Q: The target is a tail fiber domain-containing protein from Actinomycetes, possibly just one domain of it: MRGGRPIPVGANEVLERLATLPVSVWTYRFDHDSVRHMGPMAQDFAATFGLGSSDRTIALVDANGVCMASIQALNRRLVEVEAEVARLRAAQQEEDSNSGHVE

The starting nanobody, numbered sequentially like the target, is: EVQLQASGGGFVQPGGSLRLSCAASGAEFGIGLMGWFRQAPGKEREFVSAIYADGSGRHYYADSVKGRFTISRDNSKNTVYLQMNSLRAEDTATYYCAWEVPSSDGDGYEYWGQGTQVTVSS

Structure prediction before any mutation:
């Protein structure tokens, strides 16, 4: 029974949830209307990820962590797409060689 | 539960100084805007100063206190301060600290501390 040890994160799941998170432009009520910010609402963030000590706050470490995990998932997806492109190009060259067969 | 506690008020002569503190418990300061407001008897609550909770250090003041008041934050103590110098009789009020978080509720989520009284009188 070890408390406090890290638990691995499912980065693809984080990315999938992030894709559903509403992101908006908003202003603070006791600030100038001309000062705009972009990001999620606290309730939406909490409902999407279940992170933080309250469903009415957003911890900076959690917002950053979600972004980091999502970037990792996106990078892995990019690497997979690049590998698939390379495979398809190799198959095309093989097909071209076979089609250009001479006797 | 998030709670804010304002402290540091008192009696002071004109020209004197006071330092107010606003400590948060139940969550670390995160995304949001930290502010000080004040309300004198018979008047509407008015903005005094604000500082961003994102660590940028961006801050601003109402014109009436600019140059006399300084807002600051101690990340290690989860606390925001308001240093009030060159105090005047018109600064007499109950001072409240607040933390505004982006929220989809109609009024948004604003956490308010209990007020601390500042009285500037000869």
């Amino acid at each position: 029974m070890r408390g406090g040890r890290p638990i691995p994160v499912g980065a693809n799941e984080v990315l999938e949830r992030l894709a559903t998170l509403p992101v908006s432009v908003w202003t603070y009520r006791f600030d100038h209307d001309s000062v705009r910010h972009m990001g999620p609402m606290a309730q939406d963030f909490a409902a999407t990820f279940g992170l933080g000590s309250s469903d009415r706050t957003i911890a900076l470490v959690d917002a950053n962590g979600v972004c980091m995990a999502s970037i990792q998932a996106l990078n892995r997806r990019l690497v997979e797409v690049e590998a698939e492109v390379a495979r398809l190009r190799a198959a095309q060259q093989e097909e071209d060689s076979n089609s250009g067969h001479v006797e | 539960e998030v709670q804010l506690q304002a402290s540091g008020g008192g009696f002071v002569q004109p020209g004197g100084s006071l330092r107010l503190s606003c400590a948060a418990s139940g969550a670390e300061f995160g995304i949001g805007l930290m502010g000080w407001f004040r309300q004198a008897p018979g008047k509407e609550r008015e903005f005094v100063s604000a500082i961003y909770a994102d660590g940028s250090g961006r801050h601003y003041y109402a014109d009436s206190v600019k140059g006399r008041f300084t807002i600051s934050r101690d990340n290690s103590k989860n606390t925001v301060y308001l240093q009030m110098n060159s105090l005047r009789a018109e600064d007499t009020a109950t001072y409240y600290c607040a933390w505004e978080v982006p929220s989809s509720d109609g009024d948004g989520y604003e956490y308010w501390g209990q007020g601390t009284q500042v009285t500037v009188s000869s």

A: Every structure here, and every judgement that binding rises, falls or holds, comes from computation rather than measurement.

Q: Should I expect L33I+V101W to boost binding?

A: No, expect a decline. The substitutions move a leucine's branch closer to the backbone in CDR1 and add a large aromatic ring to CDR3. Neither the starting design nor the variant can be placed reliably on the target, so contacts offer no explanation. The starting design remains the template.

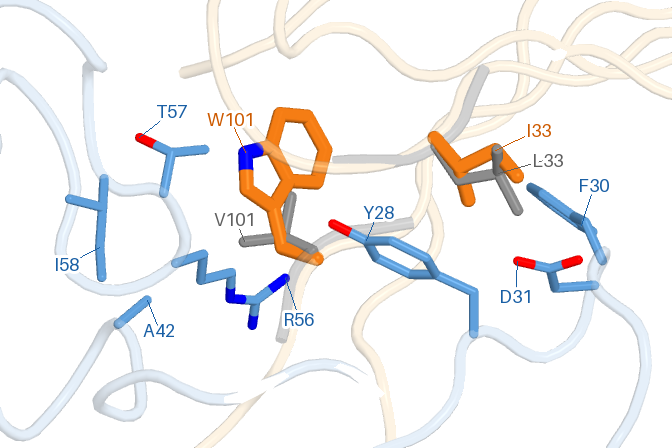
L33I+V101W near target Y28, F30 and R56, with old side chains gray, new ones orange and target residues blue. Here and below, any dashes link polar atoms that lie close in one sampled model; the text follows the consensus of the predictions, so the two can differ.

Q: Is binding to the target preserved in the G32A+L33I variant?

A: Preserved and improved, according to the prediction. A credible pose appears, with a backbone hydrogen bond from binder A32 to target Y28, and binder I33 resting against target Y28 and F30. Alanine may steady CDR1 while isoleucine supplies a nonpolar surface for those rings, though their shares cannot be separated. This variant becomes the template.

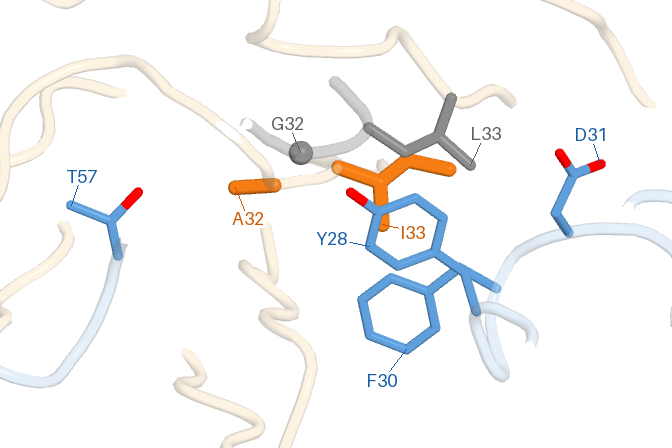
G32A+L33I beside target Y28, F30, D31 and T57.

Q: Characterise the effect of E100W+Y111E on binding.

A: Strongly unfavourable: predicted binding suffers badly. In CDR3, binder E100 lies along target Y28, R29 and F30, hydrogen bonding to the backbone of the latter two, while binder Y111 leans on target R56. The variant has no dependable pose. Tryptophan cannot accept hydrogen bonds as a carboxylate does, which may contribute.

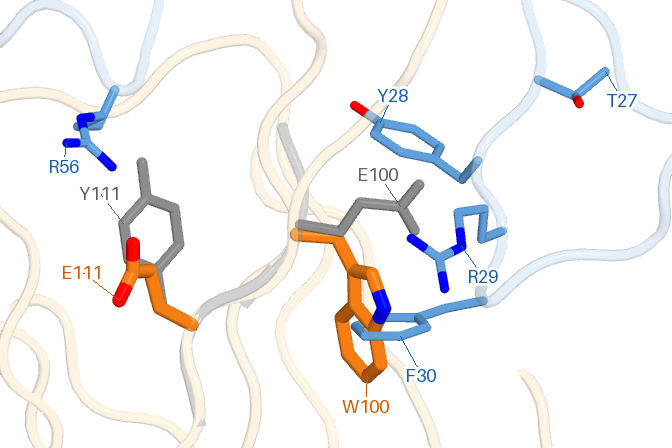
E100W+Y111E laid onto the template's pose, with target Y28, R29, F30 and R56.

Q: What verdict would you give V101W+Y111I?

A: Unfavourable; computed binding goes down sharply. Binder V101 and Y111, both in CDR3, touch target R56 in the template. With one enlarged and the other stripped of its ring, the nanobody no longer docks convincingly. The old contacts don't reveal which substitution is responsible.

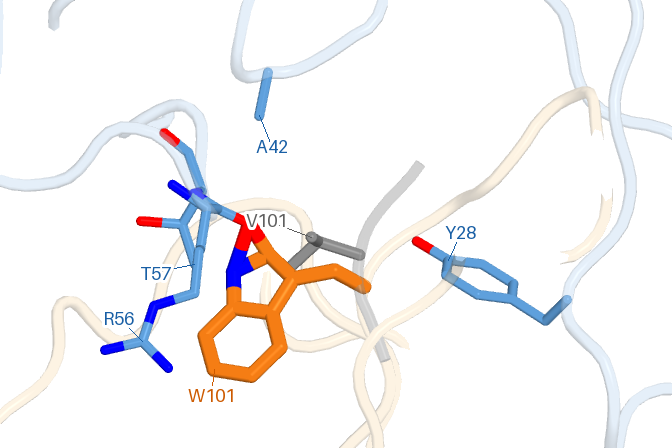
V101W among target Y28, A42, R56 and T57.

Q: Would ordering V101W+E110D give me a better binder than I have now?

A: No, a much worse one is predicted. Binder E110 in CDR3 forms a salt bridge with target R29 and also touches target F30. Aspartate keeps the charge but has less reach, and tryptophan again adds bulk where valine meets target R56. Either could be why the pose becomes uncertain, and the template stays G32A+L33I.

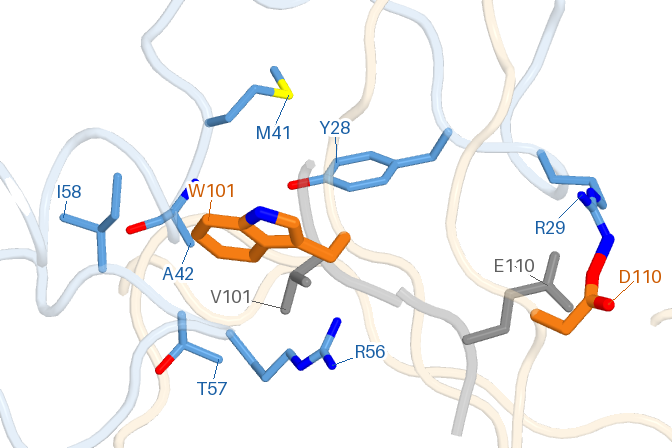
V101W+E110D with target Y28, R29, A42 and R56.

Q: Should I expect A53L+V101W to boost binding?

A: Yes, a large boost is likely. Binder W101 keeps the valine's contact with target R56, and a broad ring suits arginine's flat charged group. Backbone hydrogen bonds appear from binder E28 to target S53, from binder I31 to target T57, and between binder W99 and the main chain of target R56. Binder Y109 leaves target R56, and binder E110 no longer rests against target R29.

Position 53 in CDR2 has no consistent target contact as alanine or leucine. Since V101W fares badly with its earlier partners, leucine may help indirectly, perhaps by shaping the loops. Both substitutions join the template.

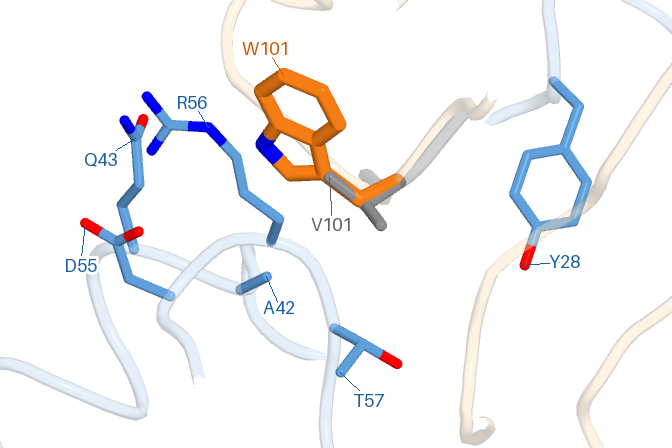
V101W with target A42, Q43, D55, R56 and T57.

Q: Is binding preserved in the G35Y+A98V variant?

A: No, the prediction is that it's greatly reduced. Binder G35 in CDR1 only grazes target F30, while binder A98 at the base of CDR3 sits against it. Enlarging both leaves no trustworthy pose, plausibly because these small residues make room for the target's ring.

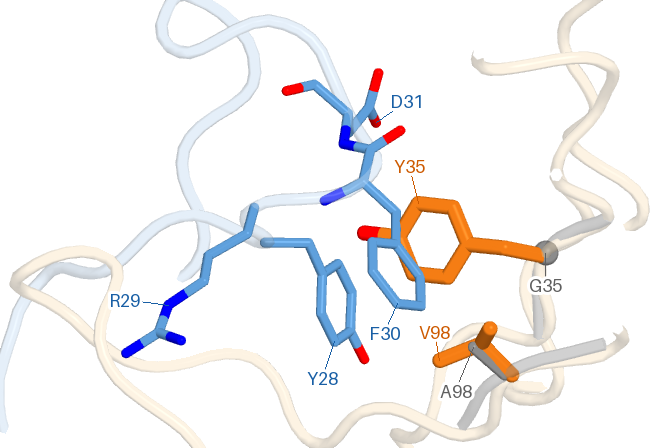
G35Y+A98V laid onto the template's pose, with target Y28, R29, F30 and D31.

Q: Characterise the effect of G30S+G106K.

A: Very unfavourable: modelled binding suffers heavily. Binder G30 in CDR1 skims target T57 and I58, and binder G106 in CDR3 skims target R29. The variant cannot be positioned with confidence. Glycine allows backbone angles that other residues resist, and lysine brings positive charge near an arginine, so either substitution might be at fault.

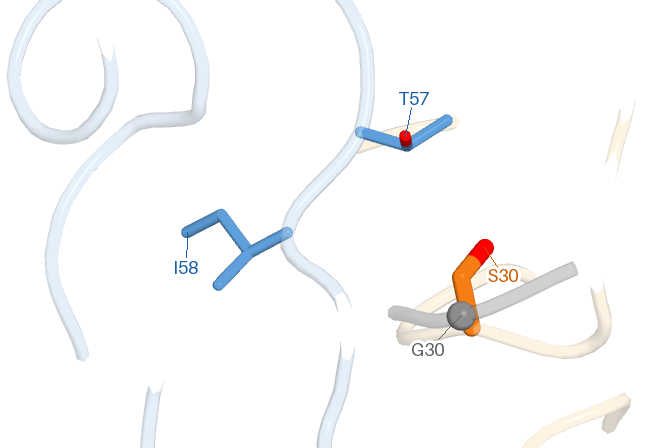
G30S next to target T57 and I58.

Q: What verdict would you give F29L+A98E?

A: Unfavourable; predicted binding drops steeply, and no clear pose survives. Binder F29 in CDR1 has only a glancing contact with target T57, though its ring may support the loop. Glutamate at binder position 98 would put a larger, charged group against the nonpolar target F30, which is another plausible cause.

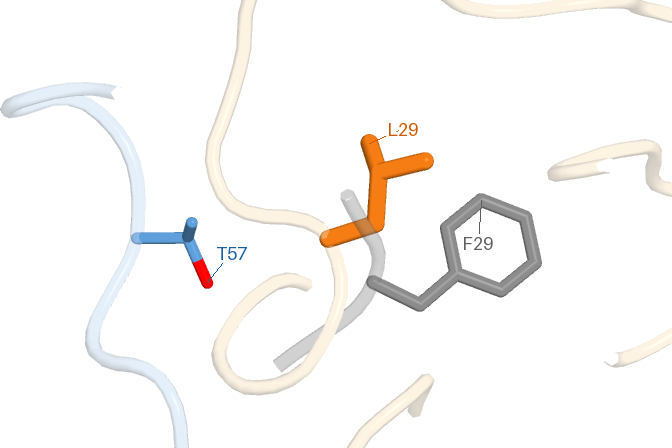
F29L laid onto the template's pose, beside target T57.

Q: Would ordering Y111I give me a better binder?

A: Yes, a better binder is predicted. Binder Y111 lies against target R56 and hydrogen bonds to it, whereas isoleucine hardly reaches it. Meanwhile binder D105 gains a salt bridge with target R29, so CDR3 may settle more favourably without the tyrosine. Y111I enters the template.

This variant differs from the poorly rated V101W+Y111I only by A53L. The leucine therefore matters in this background, although no direct contact explains why.

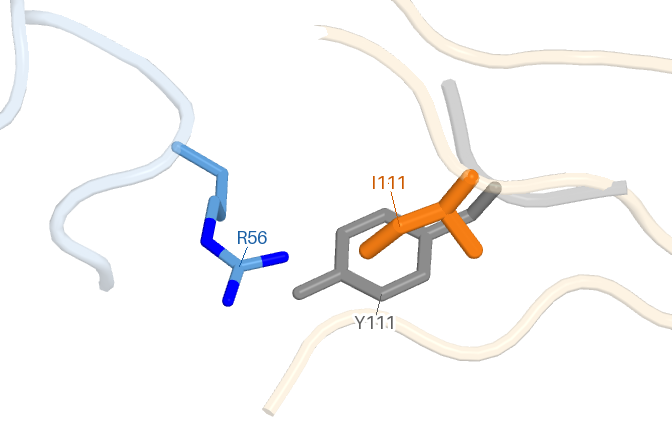
Y111I beside target R56.

Q: Should I expect P102R+S104G to boost binding?

A: No, expect a decline. At CDR3 position 102, arginine keeps proline's contacts with target W26 and M41 and its backbone pairing with target A42, and adds hydrogen bonds to target S24 and the backbone of target G39. Position 104 stays peripheral, near target M41. However, binder positions 101 and 102 no longer nestle against target A42, and binder D105 loses its salt bridge to target R29. Removing proline and adding glycine may loosen the loop more than the new bonds repay.

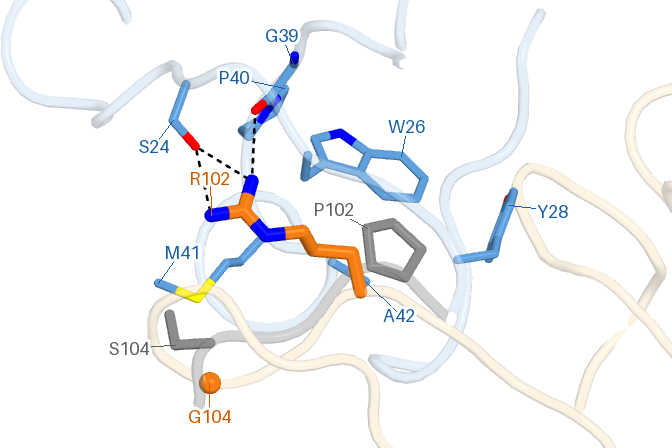
P102R+S104G with target S24, W26, G39, M41 and A42.

Q: Is binding preserved in the I33A+W101V variant?

A: No, it's sharply reduced in the prediction. Binder A33 still meets target Y28 and F30, with less side chain to offer, while binder V101 keeps target R56 but loses target A42. Target F30 trades binder F37 for binder F47, A50 and Y52, and binder R58 lets go of target D31 and V35. Shrinking both side chains seems to shift the whole fit.

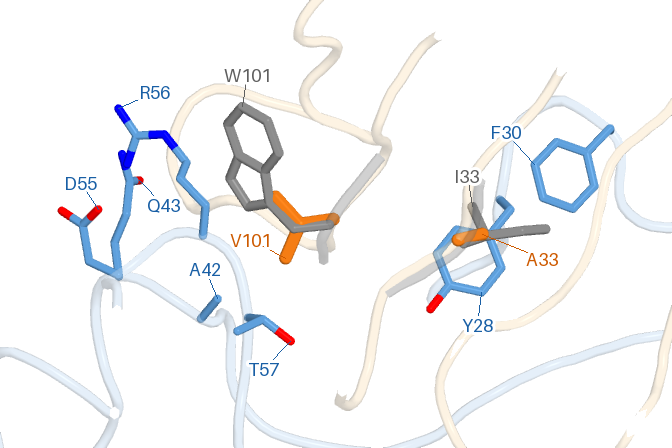
I33A+W101V with target Y28, F30, A42 and R56.

Q: Characterise the effect of G30A+E100K.

A: Unfavourable: computed binding suffers severely, and the docking becomes unreliable. In this template, binder G30 makes a backbone hydrogen bond to target T57, which a methyl group might disturb. Lysine at binder position 100 cannot accept hydrogen bonds from the backbone of target R29 and F30, and it places like charges together. Both positions have now fared badly twice, though never changed alone.

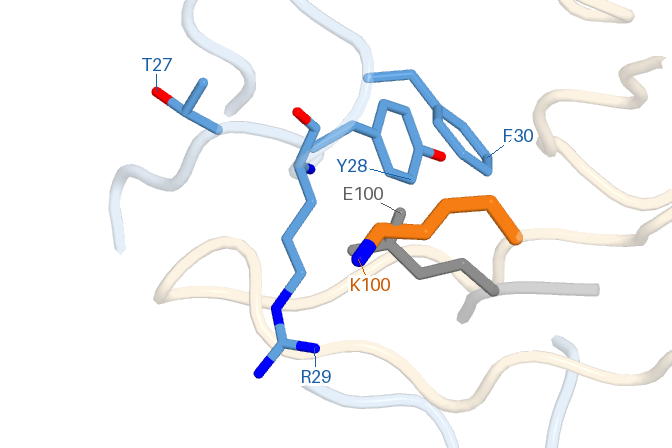
E100K facing target T27, Y28, R29 and F30.

Q: What verdict would you give A27Q+R58K?

A: Unfavourable; expected binding goes far down. In CDR1, glutamine turns the alanine's faint contacts into a hydrogen bond with target S54. In CDR2, lysine loses the arginine's salt bridge to target D31 and most of its contact with target V35. Binder Y60 gains a hydrogen bond to target D31, but binder P102 eases off target A42. Positive charge alone apparently cannot reproduce arginine's reach and forked tip.

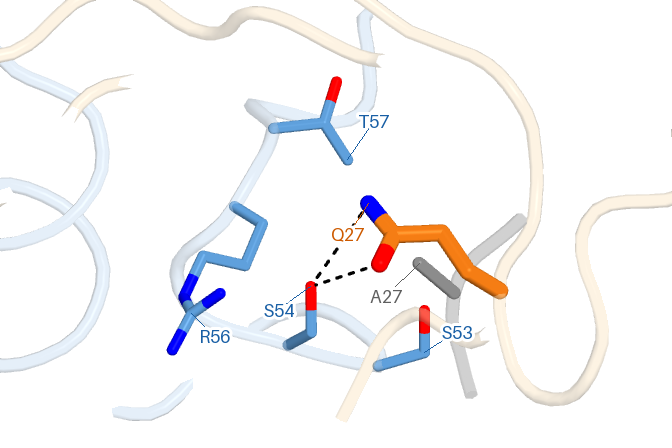
A27Q near target S53, S54, R56 and T57.

Q: Would ordering I33V+Y52S give me a better binder?

A: No, the prediction is a far worse binder with no settled pose. Valine trims the CDR1 side chain that meets target Y28 and F30. Binder Y52 in CDR2 sets its ring against target Y28 and H37 and hydrogen bonds to target D31 and H37. Serine keeps a hydroxyl but is probably too short for either job.

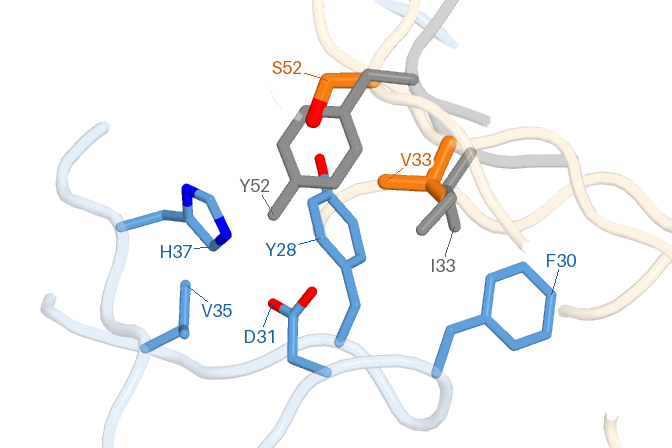
I33V+Y52S with target Y28, F30, D31 and H37.

Q: Should I expect R58E+D107E to boost binding?

A: No, a decline is likely. Glutamate at binder position 58 gives up target D31 and V35, as one would expect of an acid facing an acid. In CDR3, position 107 merely brushes target Q43 before and after. Binder P102 also loses its snug contact with target A42, and binder D105 its salt bridge to target R29. The charge reversal is the more obvious suspect, though it isn't isolated.

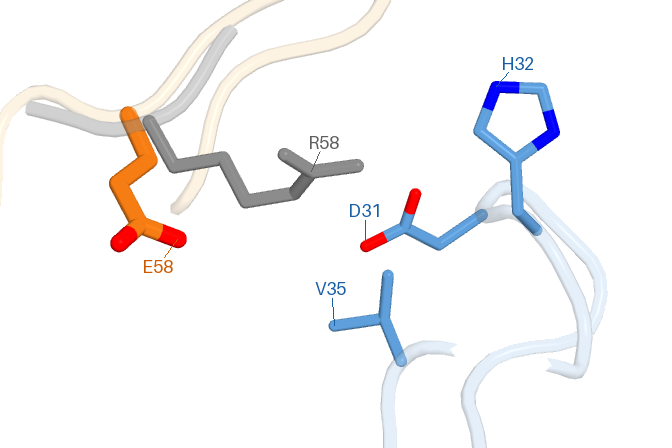
R58E near target D31, H32 and V35.

Q: Is binding preserved in the R58K+A98W variant?

A: No, modelled binding is greatly reduced, and the variant finds no convincing placement. Lysine again replaces the arginine that pairs with target D31, while tryptophan puts the largest side chain where alanine meets target F30. Crowding and a lost salt bridge could both contribute.

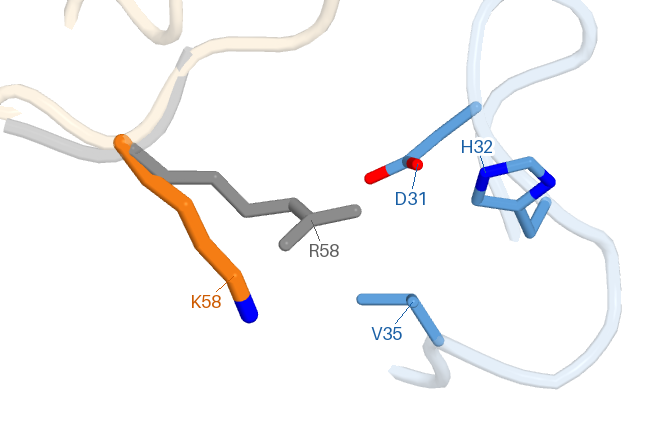
R58K laid onto the template's pose, with target D31, H32 and V35.

Q: Characterise the effect of A98L+W101V.

A: Strongly unfavourable: predicted binding suffers greatly. Binder L98 still touches target F30, and binder V101 still touches target A42 and R56, but their surroundings change. Binder F47 and A50 now meet target F30, and binder R58 loses its salt bridge to target D31. Binder Y60 swaps its hydrogen bonds with the backbone of target F30 and D31 for a different one to D31. Leucine may displace the target's loop, or valine may fill too little space.

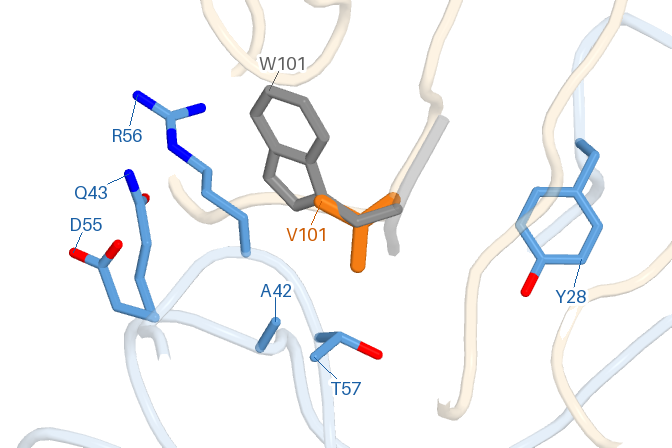
W101V with target Y28, A42, Q43, R56 and T57.

Q: Which design comes out best overall?

A: The template carrying G32A+L33I+A53L+V101W+Y111I. It is predicted to bind far better than the starting design, with a confidently modelled interface. Its sequence is: EVQLQASGGGFVQPGGSLRLSCAASGAEFGIAIMGWFRQAPGKEREFVSAIYLDGSGRHYYADSVKGRFTISRDNSKNTVYLQMNSLRAEDTATYYCAWEWPSSDGDGYEIWGQGTQVTVSS

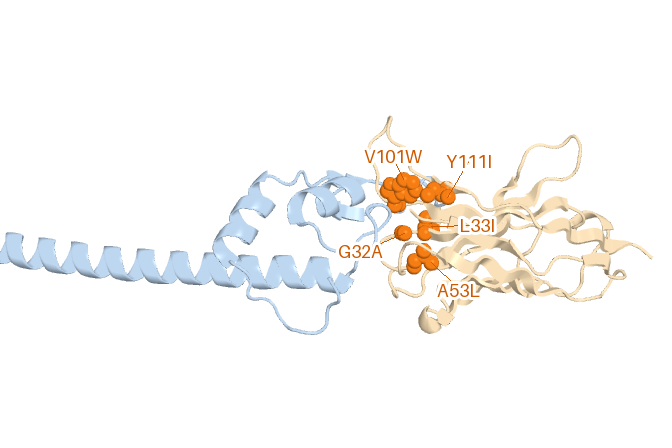
The whole final complex, with the target pale blue, the binder pale orange and side chains that differ from the start as orange spheres.

Q: What does this target want from a binder?

A: The predictions favour a close fit around the target's loop from Y28 to D31. Target F30 is surrounded by binder I33, F37, Y60, A98 and E110, with isoleucine at 33 and a small residue at 98 preferred. Binder A32 and E100 hydrogen bond to this loop, and position 100 appears to need an acceptor such as glutamate. Target R29 takes an acidic partner in binder D105 and a hydrogen bond from binder Y109. Target D31 is best served by arginine at binder position 58 and tyrosines at 52 and 60.

Along target S53 to I58, the favoured contacts are largely backbone hydrogen bonds involving binder E28, G30, I31 and W99, with nonpolar I31 also meeting target W26, I58 and L60. Tryptophan at binder position 101 spans target A42 and R56, and proline at 102 sits against target W26, M41 and A42. Leucine at binder position 53 and isoleucine at 111 are favoured despite little direct contact.

The predictions discourage enlarging binder positions 30, 35 or 98, shrinking 33, 52 or 101, and replacing R58, E100 or P102. Those warnings all come from paired substitutions, so blame on any one position remains an inference.